How does a small protein grip a surface where greasy side chains lie among charged ones? Burying the first kind releases water, while burying the second costs energy unless a polar partner is supplied. That is the problem posed by this site on an SH3 domain-containing protein from Enterobacterales, and our binder meets it with 63 residues and two helices. All the structures and effects described here come from computer models, and none has been checked by experiment.

The target sequence, which may be one domain of the protein: FIIMWLLTEVVLGAISDYAKEQILSQIHKTESYSVSLYEDAPISKQKLIKENTEIKWEDLNGFRFITGDNVRLHVSPSLNSEVIECIGKNTIVAILDKKDRQWLYVQVKSGDEFITGWITRTYTKPLKA

The starting binder: QIEKTIKQIRLFYELYQYAFMKIIRKMKKGGIKGVSKKDIKLLIAFAFKLFSLFEKLNKLLSQ

Predicted complex (target, then binder):
Amino acid sequence: FIIMWLLTEVVLGAISDYAKEQILSQIHKTESYSVSLYEDAPISKQKLIKENTEIKWEDLNGFRFITGDNVRLHVSPSLNSEVIECIGKNTIVAILDKKDRQWLYVQVKSGDEFITGWITRTYTKPLKA
Amino acid sequence: QIEKTIKQIRLFYELYQYAFMKIIRKMKKGGIKGVSKKDIKLLIAFAFKLFSLFEKLNKLLSQ
């Protein structure tokens, strides 16, 4: 735990404190701009990634996005298991584990929290193009 | 343009958060031994991308 906190502090600390404060302030403004300018184009995430050619596609192997409108997040890798939450189209999920070729154990952001559960691979596509 | 850079920052910050939380979950489950070198490499890669985008945004705001 301490090593991971220190790594995060070192990574953020590689930028000067002044630049860090400026950038964090702009991130908060970015959230405001997103609300006022409202650009919710679902496919734009892959386009933005393609425009950043320096990102290796292997680095994106663990991420997928949801292709269905209301994809069920299950407590276990079974269609009959309890549904935790429905996940909207174009939501990014991060793969934590797999079972056979059909089921992915993922984490997904729900509000300000990260939740986990099982989804079927069928309703996802790789974030990498 | 400034707006495009801001959208890129939001995207890679979200990816950074996912990479960070994956490491935290692995540490909770299996301690520090459960965290792979690839997990850390990915976190660092996204962090460096964010630093690059932050610097680009800072330059754009200085115009």

Each step is compared with the reference, the best design so far. Residues belong to the binder unless marked as the target's.

## Step 1: Positions 6, 14 and 52

What happens if we change isoleucine 6 to valine, glutamate 14 to tryptophan and serine 52 to asparagine? Binding is predicted to weaken, so the starting design remains the reference. On the first helix, Ile6 rests against target Thr30 and Tyr33, and Glu14 against target Ile92; Ser52, on the second, has no regular partner. The variant cannot be placed reliably, so its contacts offer no explanation.

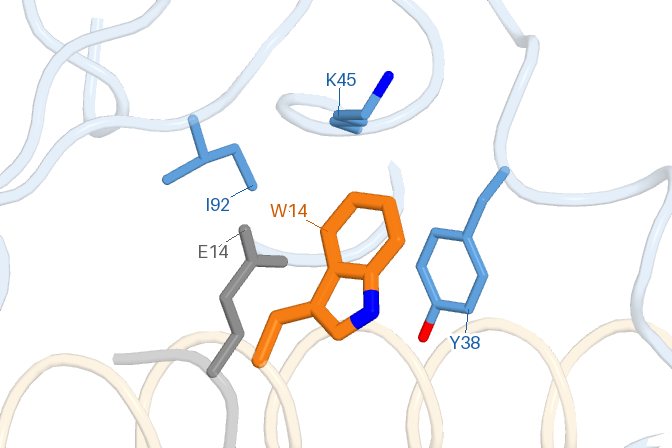
Glutamate 14 to tryptophan, with the old side chain gray, the new one orange, and target Tyr38, Lys45 and Ile92 blue. These views use one predicted model apiece and draw its polar contacts as dashes; the text goes by what most predictions agree on, which may be fewer bonds.

## Step 2: Positions 4, 6 and 15

What about lysine 4 to arginine, isoleucine 6 to phenylalanine and leucine 15 to lysine? This set is predicted to be severely damaging and is dropped. In the reference, Lys4 pairs with target Glu51, and Leu15 nestles among target Phe63, Ile92 and Leu127. No dependable complex emerges. Putting a charge into that oily cluster is a plausible cause, though the other replacements may contribute.

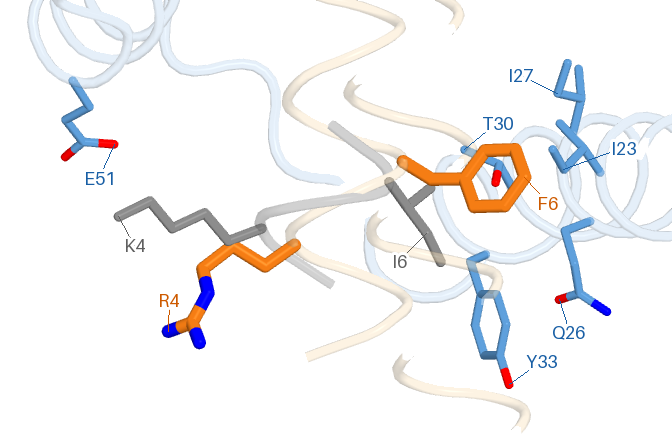
Isoleucine 6 to phenylalanine and lysine 4 to arginine, laid onto the reference pose near target Thr30, Tyr33 and Glu51.

## Step 3: Positions 17 and 41

How does the binder fare with glutamine 17 to glutamate and lysine 41 to serine? The pair is predicted to be advantageous and enters the reference. Glu17 keeps the glutamine's contact with target Phe114 and adds a salt bridge to target Lys109, while neither residue at 41 engages steadily. The binder also shifts, bringing Tyr13 onto target Ile23 and Leu43 onto target Leu12. The new charge pair probably helps, but it is not tested alone.

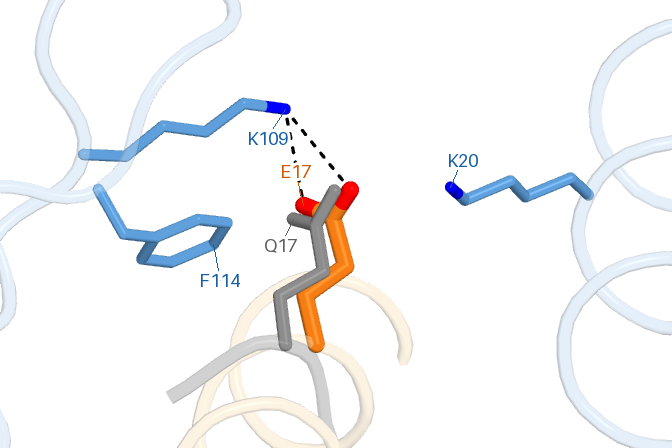
Glutamine 17 to glutamate, with target Lys20, Lys109 and Phe114.

## Step 4: Positions 20 and 58

What follows from phenylalanine 20 to tyrosine and asparagine 58 to glutamate? Together they are predicted to be tolerated, without a gain, and the reference stands. The ring at 20 trades target Leu12 for Ser16, and position 58 gives up its hydrogen bond to target Gln26. Either those contacts matter little, or new packing on target Ile23 compensates.

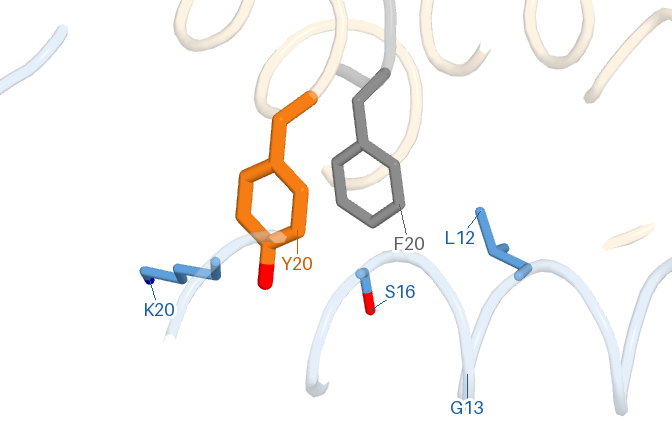
Phenylalanine 20 to tyrosine, with target Leu12 and Ser16.

## Step 5: Positions 3, 17 and 20

And glutamate 3 to serine, with glutamate 17 and phenylalanine 20 both to leucine? The prediction is weaker binding, so we keep the reference. Position 3 lets go of target Val35. Leu17 cannot form the salt bridge to target Lys109 and only grazes target Phe114, while Leu20 leaves target Leu12 and scarcely reaches Thr8. Lost charge pairing and looser packing may both count.

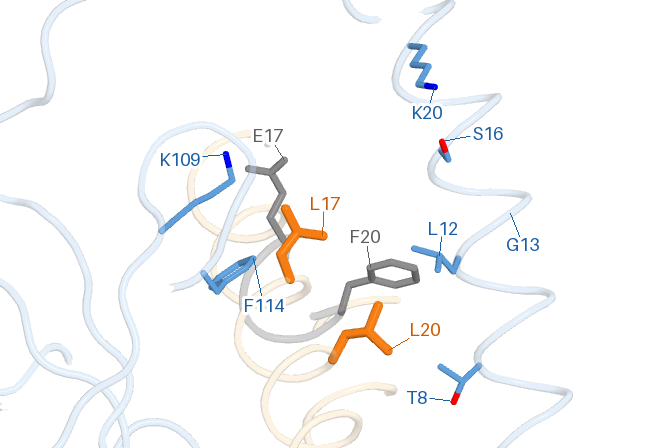
Phenylalanine 20 and glutamate 17 to leucine, with target Thr8, Leu12, Lys109 and Phe114.

## Step 6: Positions 15, 25 and 51

What would you expect of leucine 15 to aspartate, arginine 25 to leucine and phenylalanine 51 to arginine? They are predicted to weaken binding greatly and are discarded. The model finds no convincing placement. Leucine cannot supply Arg25's hydrogen bond to target Gln107, and the ring that lay against target Tyr18 is gone. As with lysine earlier, a charge at 15 probably suits its nonpolar surroundings poorly.

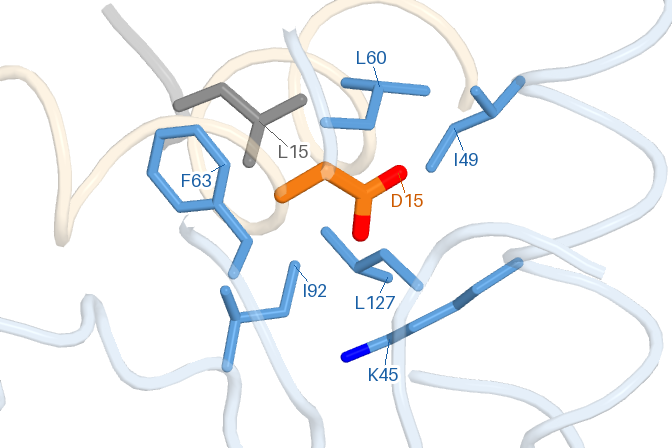
Leucine 15 to aspartate, laid onto the reference pose among target Phe63, Ile92 and Leu127.

## Step 7: Positions 12, 13 and 42

Where do phenylalanine 12 to tryptophan, tyrosine 13 to alanine and leucine 42 to alanine take us? Binding is predicted to strengthen greatly, and this becomes the reference. Trp12 retains target Asn52 and Ile55, and its larger ring also reaches target Leu60. Ala13 gives up target Ile23, while Ala42 keeps target Asp59 but leaves Phe63. The binder moves, perhaps because the smaller side chains let it settle better, but the credit belongs to the set.

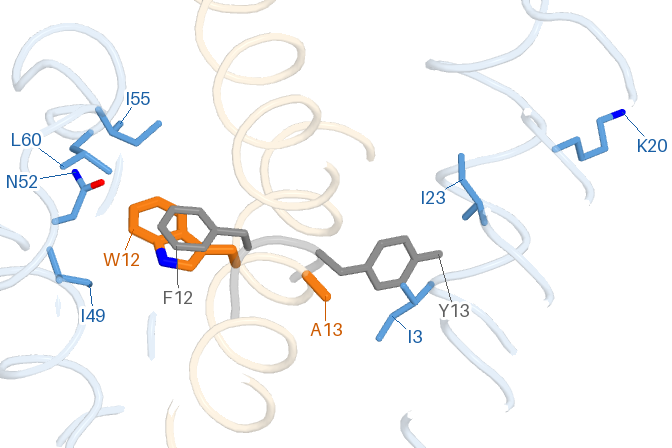
Phenylalanine 12 to tryptophan and tyrosine 13 to alanine, with target Ile23, Asn52, Ile55 and Leu60.

## Step 8: Positions 4, 10 and 52

What comes of lysine 4 to tyrosine, arginine 10 to tyrosine and serine 52 to arginine? Predicted binding is essentially unchanged, and so is our choice of reference. Tyr4 turns the salt bridge with target Glu51 into a hydrogen bond, Tyr10 preserves the bond to target Ser34, and Arg52 gains a salt bridge to target Glu54. A new charge pair need not pay, since both partners already interact well with water.

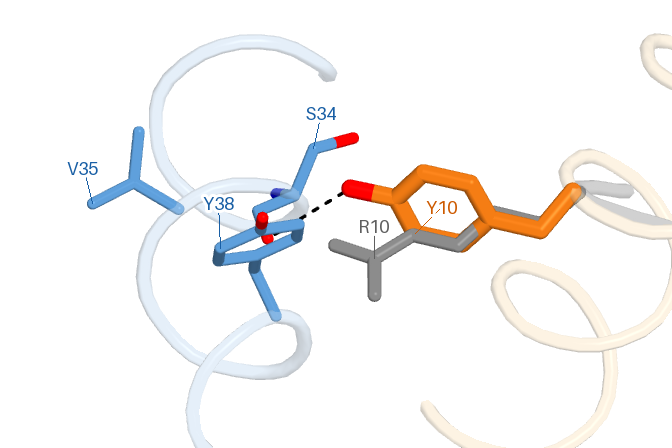
Arginine 10 to tyrosine, with target Ser34, Val35 and Tyr38.

## Step 9: Positions 7, 8 and 38

How about lysine 7 to aspartate, glutamine 8 to glutamate and lysine 38 to glutamine? These replacements are predicted to be advantageous, and all are carried forward. In a shifted pose, Asp7 stays against target Pro42 and adds a hydrogen bond to the backbone of target Ile43. Position 8 still touches target Leu48. Where Lys38 had no stable partner, Gln38 bonds to target Asp59 and the backbone of target Glu58. These directional bonds plausibly help anchor both helices.

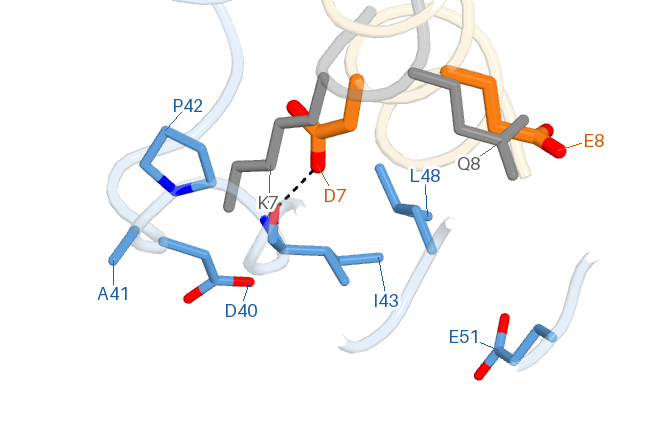
Lysine 7 to aspartate and glutamine 8 to glutamate, with target Pro42, Ile43 and Leu48.

## Step 10: Positions 16 and 43

What do tyrosine 16 to leucine and leucine 43 to phenylalanine do? They are predicted to be neutral and are not adopted. Neither position holds the target steadily in the reference. After a shift, Leu16 meets target Met4, and Phe43 meets target Leu7 and Val11. The contacts do not explain why this extra packing earns nothing.

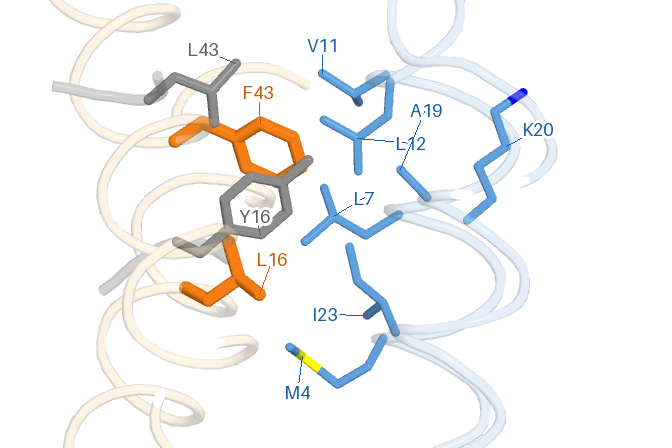
Tyrosine 16 to leucine and leucine 43 to phenylalanine, with target Met4, Leu7 and Val11.

## Step 11: Positions 10, 14 and 42

What if we change arginine 10 to asparagine, glutamate 14 to tyrosine and alanine 42 to histidine? The predicted damage is severe, and the reference stays. By now Arg10 forms a salt bridge with target Glu31, and Glu14 with target Lys45. The replacements remove those binder charges and add bulk beside target Asp59. Any of this could matter, and there is no trustworthy pose to consult.

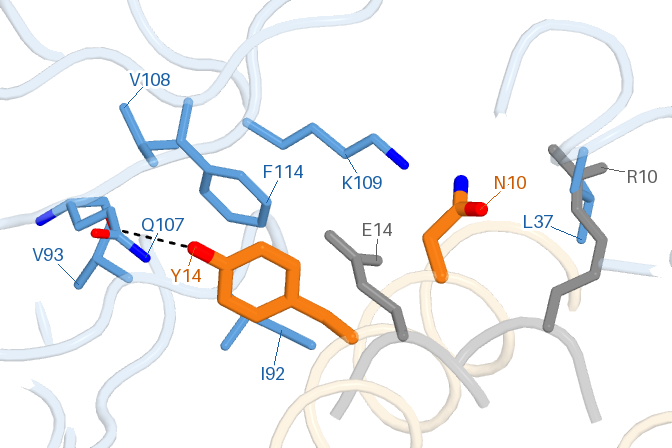
Glutamate 14 to tyrosine and arginine 10 to asparagine, with target Leu37, Ile92, Lys109 and Phe114.

## Step 12: Positions 3 and 13

How do glutamate 3 to leucine and alanine 13 to phenylalanine turn out? They are predicted to weaken binding, so neither is kept. Leu3 loses the glutamate's contact with target Tyr38. Phe13 finds target Leu12, but Leu15 parts from target Leu127, and Glu17 and Tyr18 stop packing against target Lys109. A local gain may come at the expense of more valuable contacts.

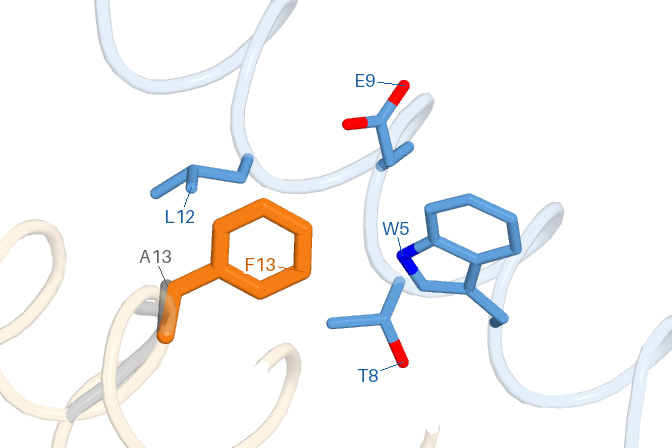
Alanine 13 to phenylalanine, with the old binder laid onto the new pose near target Trp5 and Leu12.

## Step 13: Positions 6, 40 and 46

What is the effect of isoleucine 6 to lysine, isoleucine 40 to leucine and phenylalanine 46 to tyrosine? Much weaker binding is predicted, and the set is rejected. In the reference, Ile6 touches target Thr30, Ile40 has no lasting contact, and Phe46 sits among target Ile55, Asp59, Leu60 and Phe63. The variant has no reliable pose, but a hydroxyl in that enclosure or a charge at 6 could be costly.

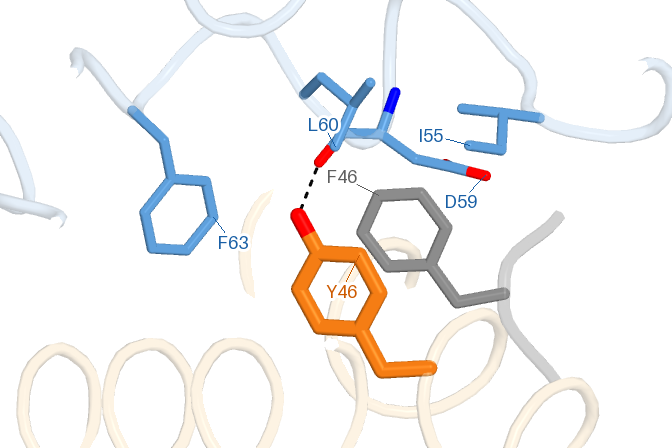
Phenylalanine 46 to tyrosine, with target Ile55, Asp59, Leu60 and Phe63.

## Step 14: Positions 18, 38 and 57

What of tyrosine 18 to phenylalanine, glutamine 38 to methionine and leucine 57 to lysine? This step is predicted to be damaging, leaving the reference in place. Phe18 keeps much of the ring's packing but, lacking the hydroxyl, loses the bonds to the backbone of target Ile92 and Lys109. Met38 likewise touches target Glu58 without the glutamine's hydrogen bonds. New bonds from Lys57 to target Gln26 and Thr30 apparently fail to compensate.

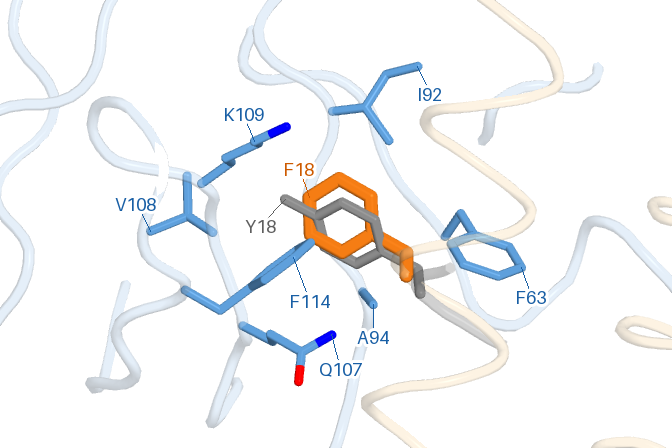
Tyrosine 18 to phenylalanine, with target Phe63, Ile92, Lys109 and Phe114.

## Step 15: Positions 4 and 43

How do lysine 4 to tyrosine and leucine 43 to phenylalanine behave together? They are predicted to be tolerated, though they do not displace the reference. Tyr4 keeps the packing on target Ile43 and Leu48 and exchanges the salt bridge to target Glu51 for a hydrogen bond. Phe43 picks up target Val11. Both have appeared in neutral steps before, suggesting permissive positions.

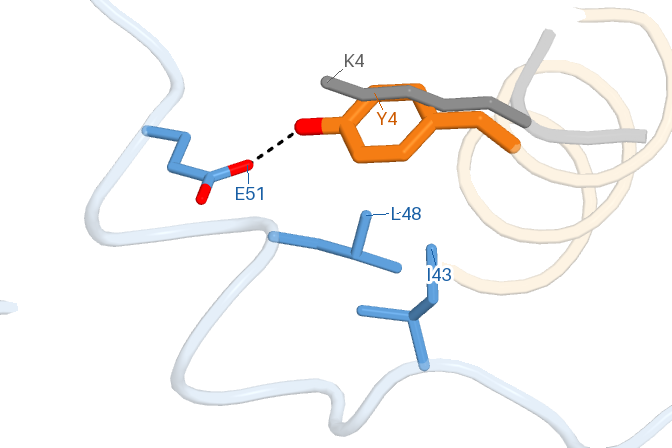
Lysine 4 to tyrosine, with target Ile43, Leu48 and Glu51.

## Step 16: Positions 11 and 42

What would you predict for leucine 11 to isoleucine and alanine 42 to leucine? The pair is predicted to be highly damaging and is set aside. Ile11 has the same neighbors as before, target Lys45, Leu48 and Ile49, and Leu42 regains target Phe63. Yet the binder shifts, and Asp7 loses its hold on target Pro42 and Ile43. Branching nearer the backbone at 11, or bulk at 42, may disturb the fit.

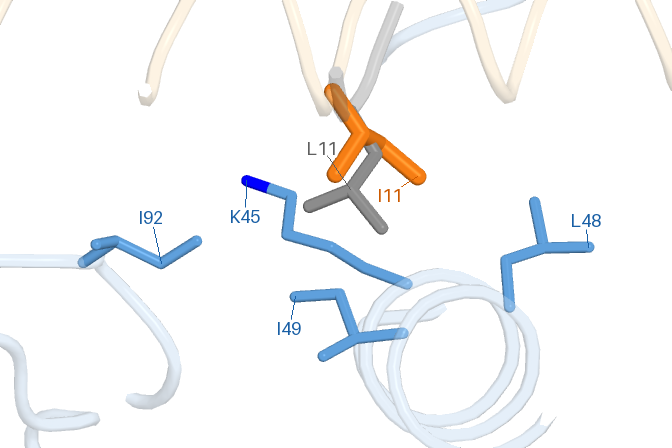
Leucine 11 to isoleucine, with target Lys45, Leu48, Ile49 and Ile92.

## Step 17: Positions 3 and 22

Where do glutamate 3 to asparagine and lysine 22 to phenylalanine lead? Binding is predicted to weaken, and the reference holds. Position 3 trades packing on target Tyr38 for a hydrogen bond to target Asp40. Phe22 still touches target Leu96 but loses the lysine's bond to the backbone of target Ile95. That loss may matter, as may a shift that takes Leu15 off target Leu127 and Arg25 off target Thr116.

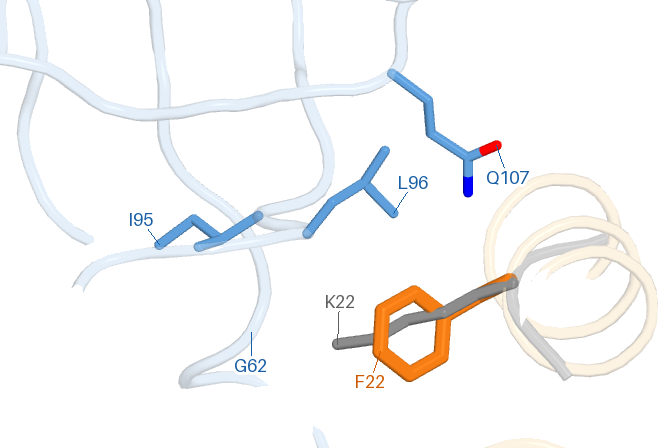
Lysine 22 to phenylalanine, with target Ile95, Leu96 and Gln107.

## What does this target want?

The best design comes from step 9 and includes the replacements of steps 3 and 7. It is predicted to bind far better than the start, with a confidently modelled interface.

Its sequence: QIEKTIDEIRLWAELYEYAFMKIIRKMKKGGIKGVSKQDISALIAFAFKLFSLFEKLNKLLSQ

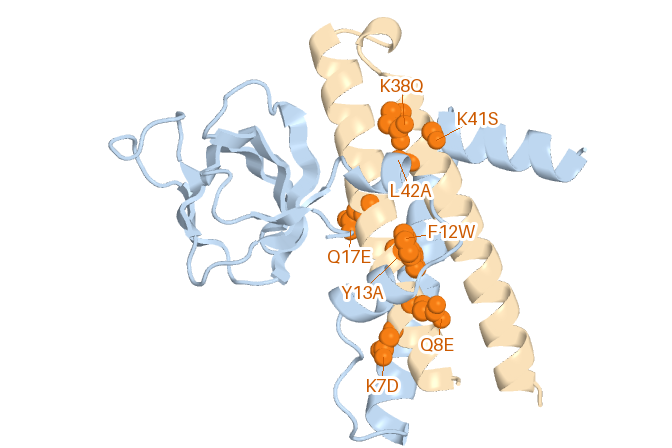
The final complex, with the target pale blue, the binder pale orange and side chains that differ from the start as orange spheres.

Because replacements always come in groups, preferences at single positions are inferences. The predictions favor a nonpolar center: Leu11 against target Leu48 and Ile49, Leu15 against target Phe63, Ile92 and Leu127, and the rings of Trp12 and Phe46 against target Ile55 and Leu60. Tyr18 supplies both a ring for packing and a hydroxyl for the target's backbone.

Around that center, they favor matched charges, with Arg10, Glu14 and Glu17 facing target Glu31, Lys45 and Lys109 respectively, and side chains that bond to the target's backbone, as Asp7, Lys22 and Gln38 do. Alanine seems to suit 13 and 42, while 4 and 43 allow some variety.

They disfavor sets that put a charge at 15, an aromatic ring at 14 or bulk at 13 or 42, that replace Glu3 or Ile6, or that strip away the hydrogen bonds to the target's backbone.